Mutating a nanobody against a four helix bundle protein

The starting design was a 117-residue nanobody set against the helical surface of a four helix bundle protein from Gemmatimonadota. All structures and outcomes here are computed predictions, which real binding might not follow.

Target sequence: MSAFERLDAWKVCHELVLALHRFIKSLPDSQQDDALICDVMRAAILATAKIARGSGTHHRRMFQRCVDLAAGQLGELGYHLMMAREFGVLPPEKWKEFDALRGRAVFYTFKLYISLGVSPDAGTSPDTEGEGVRDP

Starting nanobody: QVQLVESGGGLVQPGGSLRLSCAASRSVSSFAYWGWYRQAPGKERESVASHSSEGYIYYADSVKGRFTISRDNAKNTVYLQMNSLKPEDTAVYYCTTLLKGRREVSWGQGTQVTVSS

Co-folded model of the target and the binder:
């Protein structure tokens, strides 16, 4: 079992991806490649993948940055879900289901982010900004 | 910069209760997330209870049913009510927050809770 599979943030994001996938497969074939649906699925997968990628690094600061990018991806997903609802591609009851899962994923992603900022050795080196990736 | 000041810690016998307070220098409504962590001697800091602006709440399994997180927006204060305290709850307790729209995590200095006979 991979390290990321133990993370609550990953588990909730993964659950969201699976729920979205089941919904997309239930649509008529002509709708499964809809640009709004693809944007939704991509954002959800990327959020989940960012957490998994972060857990595979040996650098706690880089892990935390990946988790922050996952939180950003979940925000973008919120926008895509809203647009899918507004354009009639996503039924209101499904929007409620997925937005609730997204909100829960955000909560656990913030919890993980905060936990990763707690380092036993945070004060043993000079405070450094380090070279960070700022692209969301 | 958010300032957080914890209070309410102390020495208590097993089975007792304490209420921790965390006064914030900024409106609690500006936080996306707030919570309590604790660190026992020789252990890593762990999440105890958390609350989000969207209403999600987390409790560690070891404290479910005994601890309650709450807030008072008018006082810009977050609380942790700790009931049925056990020696295993002995730790320094830290308040933490995450600002909306930023990655700014803030921590208090901590308050000691000691549960012993």
């Amino acid at each position: 079992m991979s390290a990321f599979e133990r993370l609550d943030a990953w588990k909730v994001c993964h659950e969201l991806v699976l729920a979205l996938h089941r919904f997309i497969k239930s649509l008529p074939d002509s709708q499964q490649d809809d640009a709004l649906i693809c944007d939704v699925m991509r954002a959800a997968i990327l959020a989940t993948a960012k957490i998994a990628r972060g857990s595979g690094t040996h650098h706690r600061r880089m892990f935390q940055r990946c988790v922050d990018l996952a939180a950003g991806q979940l925000g973008e997903l919120g926008y895509h879900l809203m647009m899918a609802r507004e354009f009639g591609v996503l039924p209101p009851e499904k929007w409620k289901e997925f937005d609730a899962l997204r909100g829960r994923a955000v909560f656990y992603t913030f919890k993980l982010y905060i936990s990763l900022g707690v380092s036993p050795d945070a004060g043993t080196s000079p405070d450094t900004e380090g070279e960070g990736v700022r692209d969301p | 910069q958010v300032q957080l000041v914890e209070s309410g810690g102390g020495l208590v016998q097993p089975g007792g209760s304490l209420r921790l307070s965390c006064a914030a220098s900024r409106s609690v409504s500006s936080f996306a997330y707030w919570g309590w962590y604790r660190q026992a001697p020789g252990k890593e800091r762990e999440s105890v209870a958390s609350h989000s602006s969207e209403g999600y709440i987390y409790y560690a399994d070891s404290v479910k049913g005994r601890f309650t997180i709450s807030r008072d927006n008018a006082k810009n204060t977050v609380y942790l009510q700790m009931n049925s305290l056990k020696p295993e709850d002995t730790a320094v307790y830290y308040c933490t927050t995450l600002l909306k729209g930023r990655r700014e995590v803030s921590w208090g200095q901590g308050t000691q809770v000691t549960v012993s006979s």

Residues are numbered sequentially along each chain, not by an antibody scheme. The nanobody's Y33, S50, S52, Y56 and Y58 surrounded target F107, while its Y37, T96, V105 and W107 met target I114. In CDR3, R103 formed a salt bridge with target D68. Each variant was compared with the parent sequence, the best design up to that point.

For Y56R with I57Y in CDR2, the predicted verdict was weaker binding. Arginine kept tyrosine's packing on target G103, R104 and F107, while position 57 only grazed F107 before and after. The pose shifted, but the contacts offered no clear explanation.

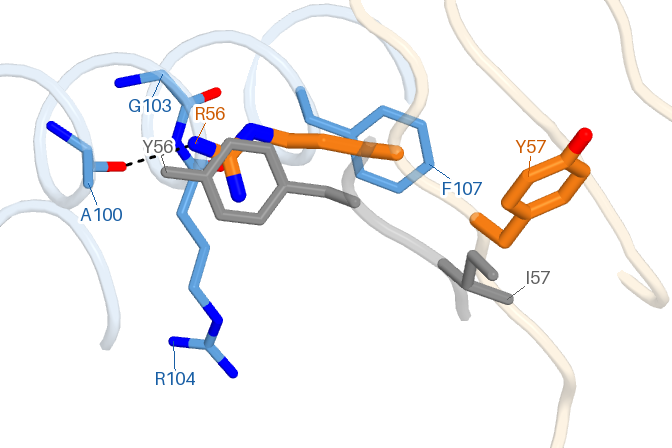
Y56R and I57Y near target A100, G103, R104 and F107, with old side chains gray, new ones orange and target residues blue. Each close-up shows one of several predicted models, with close polar atoms joined by dashes; the text goes by what most predictions agree on, which may be fewer bonds.

Predicted binding after Y33M, Y58D and T96I improved, and this variant became the parent sequence. Methionine in CDR1 retained tyrosine's contacts with target F107, F110, K111 and I114. Aspartate turned packing against target K111 into a salt bridge, and isoleucine replaced a polar threonine against target I114. Better matching of charge and hydrophobicity may have helped, though no mutation was tested alone.

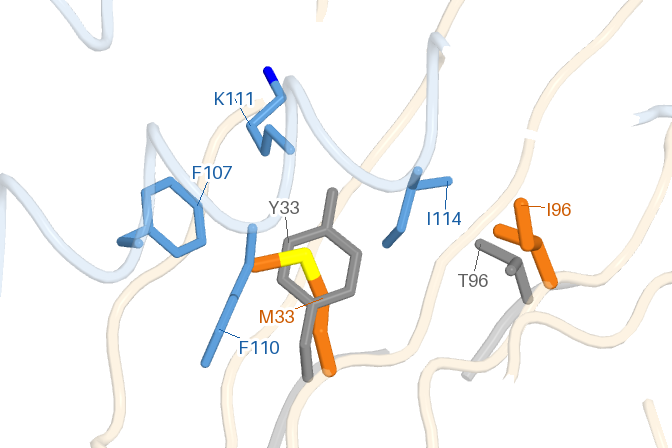
Y33M and T96I with target F107, F110, K111 and I114.

With S52I and D58F, affinity was expected to rise, and both were carried forward. Serine had touched only target F107, whereas isoleucine, in a shifted pose, also reached G103, V106 and F110. Phenylalanine gave up the salt bridge and lay against target G103, R104 and F107, while binder E54 paired with target R102. Broader nonpolar contact probably outweighed the loss.

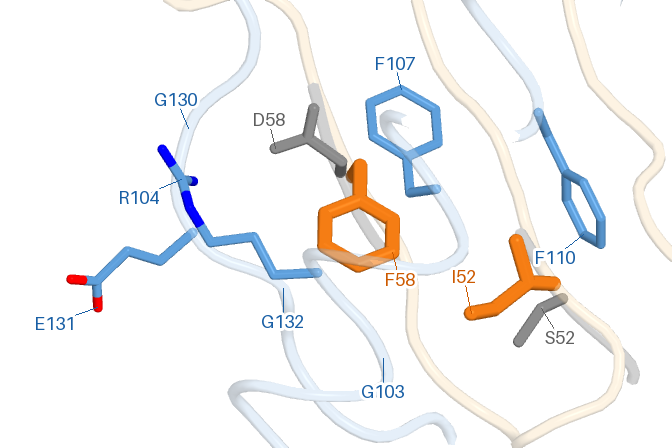
D58F and S52I near target G103, R104, F107 and F110, with the old binder laid onto the new pose.

The modelled verdict on M33E with I57L was much weaker binding. The complex could not be placed reliably, so the new contacts were unknown. Binder I57 had made no consistent contact, but M33 had rested on target F107, F110 and I114, where burying a charge would probably be costly.

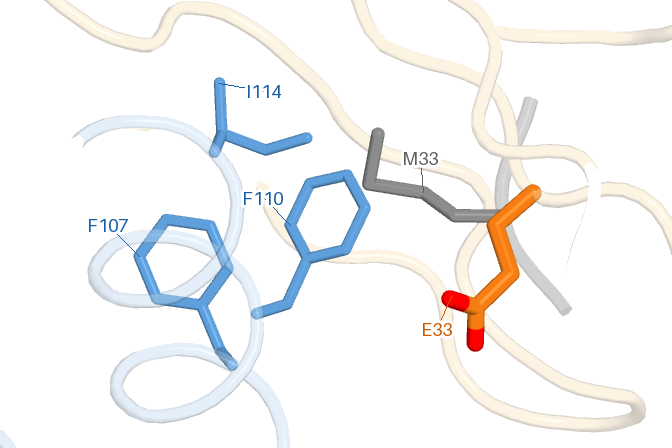
M33E with target F107, F110 and I114.

Computed binding after S50Y and Y56L deteriorated sharply, again with no dependable pose. In the parent sequence, the small S50 sat against target F107, and Y56 hydrogen-bonded to target D99. Tyrosine may have crowded the first site, and leucine lacked a hydroxyl for the second.

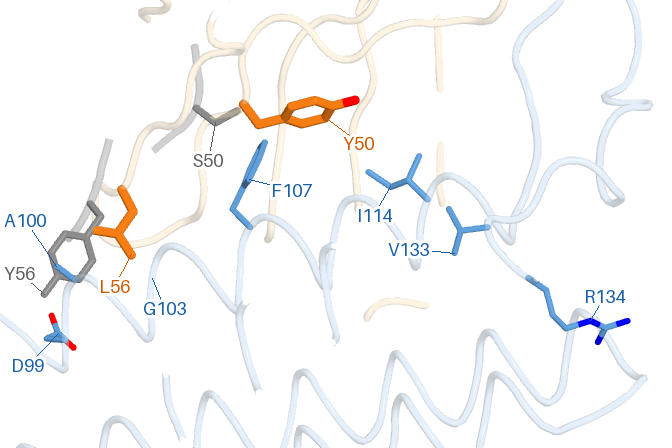
Y56L and S50Y near target D99, A100, G103 and F107.

When the binder carried S50F and G55E, its predicted affinity fell steeply. Phenylalanine touched target F107, as serine had, but the pose moved. Glutamate replaced a glycine with no regular contact and bridged to target R102, while binder E54 lost that same partner. One salt bridge was thus traded for another, and bulk at position 50 was again suspect.

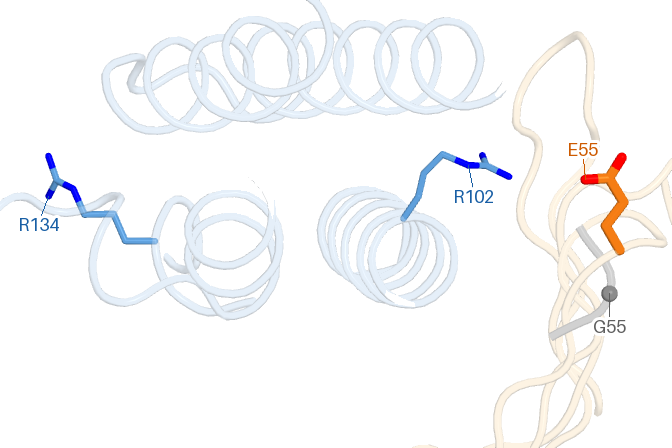
G55E with target R102 and R134.

For I57T with L98I, the computed verdict was stronger binding, making this the new parent sequence. Neither residue at position 57 held a lasting contact. In CDR3, leucine had lain on target F110 and Y113, whereas isoleucine lay on F110 and I114. Its branching nearer the backbone may have suited that surface, although binder M33 lost contact with target F107 and either mutation could have contributed.

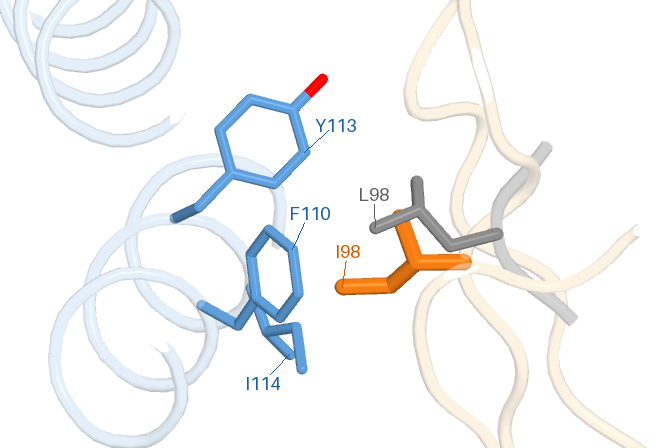
L98I with target F110, Y113 and I114.

Modelled binding after F58I and R103L deteriorated greatly. Leucine kept arginine's backbone hydrogen bond to target Y113, but lost the salt bridge to D68 and the contact with A71. Isoleucine still met target F107, though without a ring, and the pose shifted. Losing either the charge pair or the aromatic contact could have mattered.

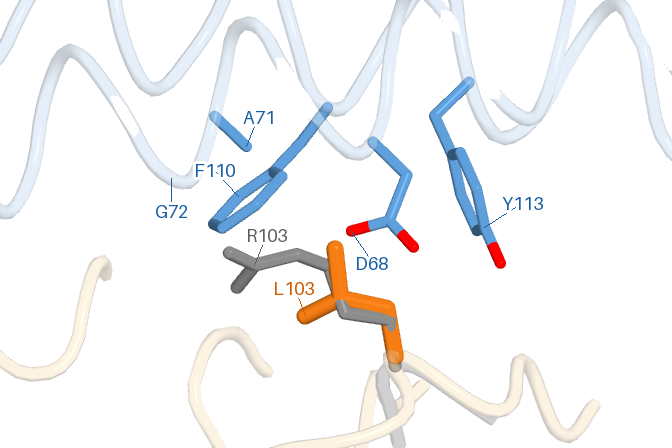
R103L with target D68, A71, G72, F110 and Y113.

With I52S and F58Y, affinity was predicted to drop far below that of the parent sequence. Isoleucine had covered target V106, F107 and F110, but serine only brushed F110 in an altered pose. Tyrosine met target F107 as phenylalanine had, so the uncovered hydrophobic patch seemed the likelier cause.

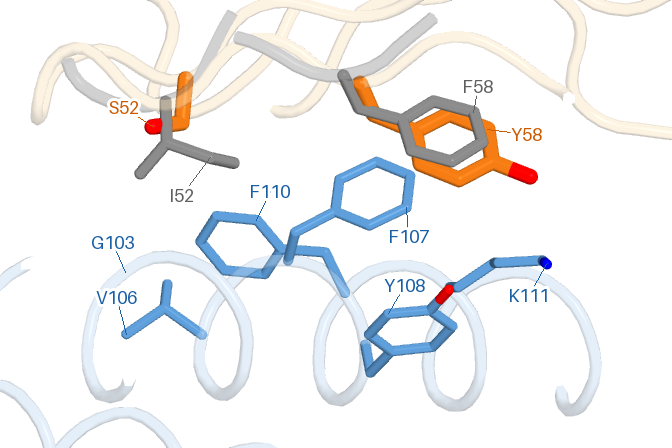
F58Y and I52S near target V106, F107, F110 and K111.

The predicted verdict on M33F with F58Y was weaker binding. Phenylalanine added target F107 to methionine's contacts with F110 and I114, and position 58 stayed on F107. However, the pose changed and binder A32 left target F110. A rigid ring may have fitted less easily than flexible methionine.

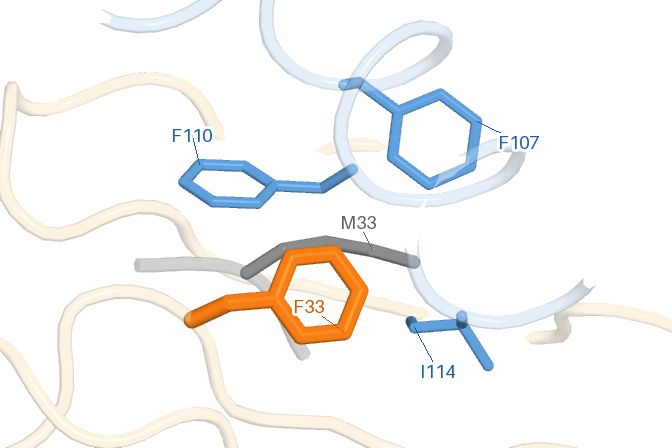
M33F with target F107, F110 and I114.

Computed binding after I52S, F58Y and I98L deteriorated severely. Serine made no persistent contact where isoleucine had made several, and tyrosine remained on target F107. Leucine kept target F110 but exchanged I114 for Y113. Restoring that leucine therefore did not rescue the I52S and F58Y pair.

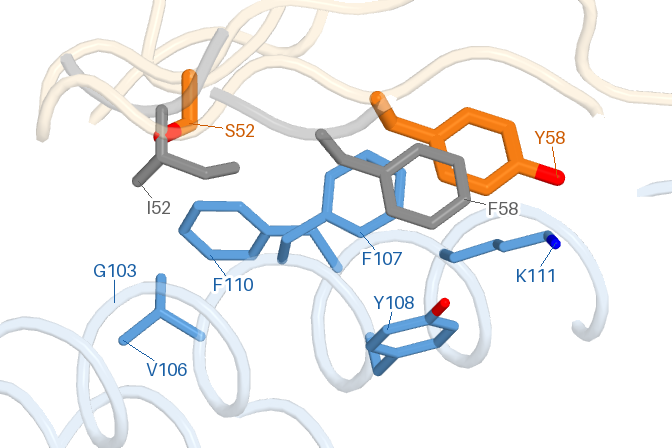
F58Y and I52S near target G103, V106, F107 and F110.

When the binder carried Y56K and F58Y, its expected affinity fell. Lysine gained a salt bridge to target D99 but abandoned the old ring's packing on R104 and F107. In the shifted pose, binder Y58 hydrogen-bonded to the backbone of target G103 and R104. These polar gains apparently did not repay the rearrangement.

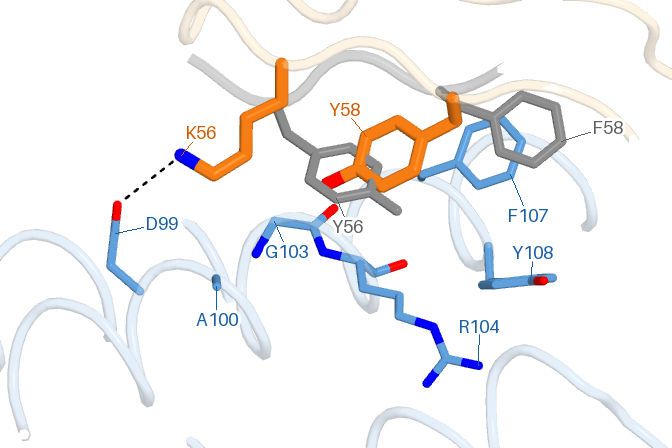
Y56K and F58Y near target D99, G103, R104 and F107.

For Y56F with R103F, the modelled verdict was weaker binding. Without its hydroxyl, the ring at 56 left target R104 and F107 and settled on D99 and G103. Phenylalanine at 103 preserved arginine's packing and backbone hydrogen bond but could not pair with target D68, suggesting that shape alone was insufficient there.

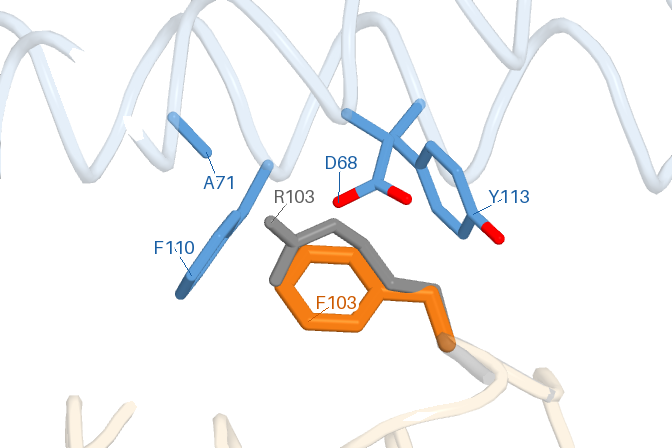
R103F with target D68, A71, F110 and Y113, the old binder laid onto the new pose.

Predicted binding after I52T and R103F deteriorated. Threonine kept target F110 but lost isoleucine's reach to V106 and F107, and phenylalanine again removed the salt bridge to target D68. Both losses plausibly contributed.

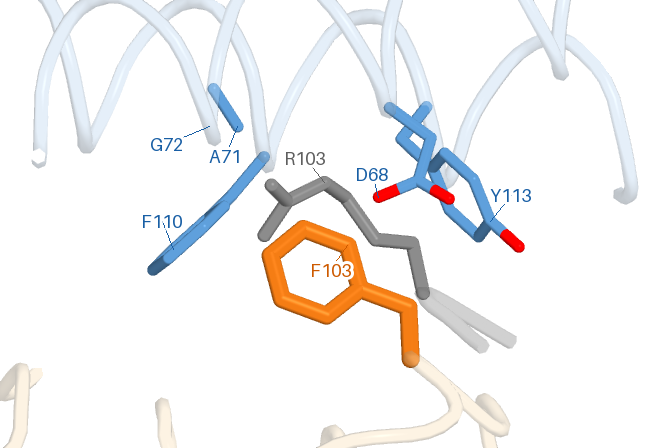
R103F with target D68, A71, G72, F110 and Y113.

With A32M, S50Y and I96V, computed affinity fell sharply. Methionine touched target F110 as alanine had, while the shorter valine scarcely reached target I114. Tyrosine added a hydrogen bond to the backbone of target F107, but the pose moved and binder I52 and Y56 both lost F107. A large ring at 50 may have displaced its neighbours.

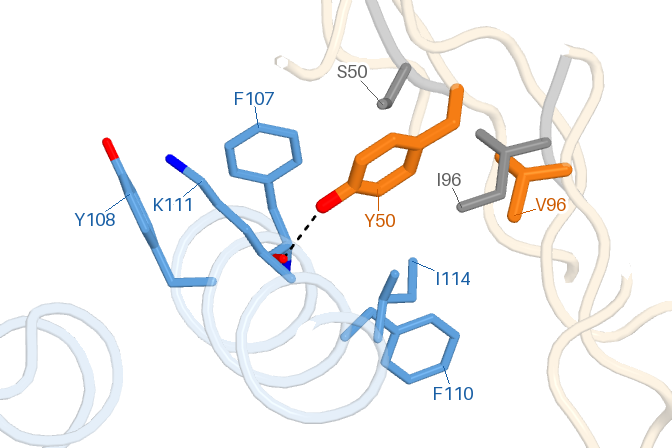
S50Y and I96V near target F107, F110, K111 and I114.

The best design overall was the variant that introduced I57T and L98I. It differed from the start by Y33M, S52I, I57T, Y58F, T96I and L98I, and had a confidently modelled interface with far better predicted binding.

Final nanobody: QVQLVESGGGLVQPGGSLRLSCAASRSVSSFAMWGWYRQAPGKERESVASHISEGYTFYADSVKGRFTISRDNAKNTVYLQMNSLKPEDTAVYYCITILKGRREVSWGQGTQVTVSS

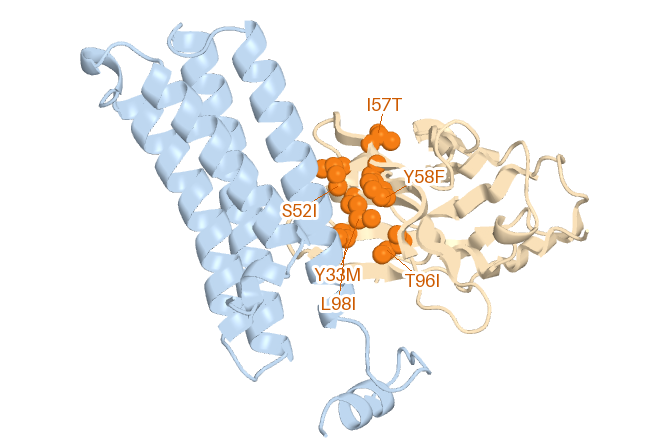
The whole final complex, with the target pale blue, the binder pale orange and side chains that differ from the start as orange spheres.

Because mutations always came in groups, the preferences at individual positions remained inferences. The predictions favored close nonpolar cover of target V106, F107, F110 and I114, supplied by binder isoleucines at 52, 96 and 98, methionine at 33, tyrosine at 56 and phenylalanine at 58. Around that patch they favored complementary charges, with binder R103 against target D68 and binder E54 against target R102. They disfavored large rings in place of binder S50, small polar residues at 52, glutamate or phenylalanine at 33, and uncharged replacements for binder R103. Every variant that replaced binder Y56, or the final F58, also had weaker predicted binding, even when it added a salt bridge or hydrogen bond.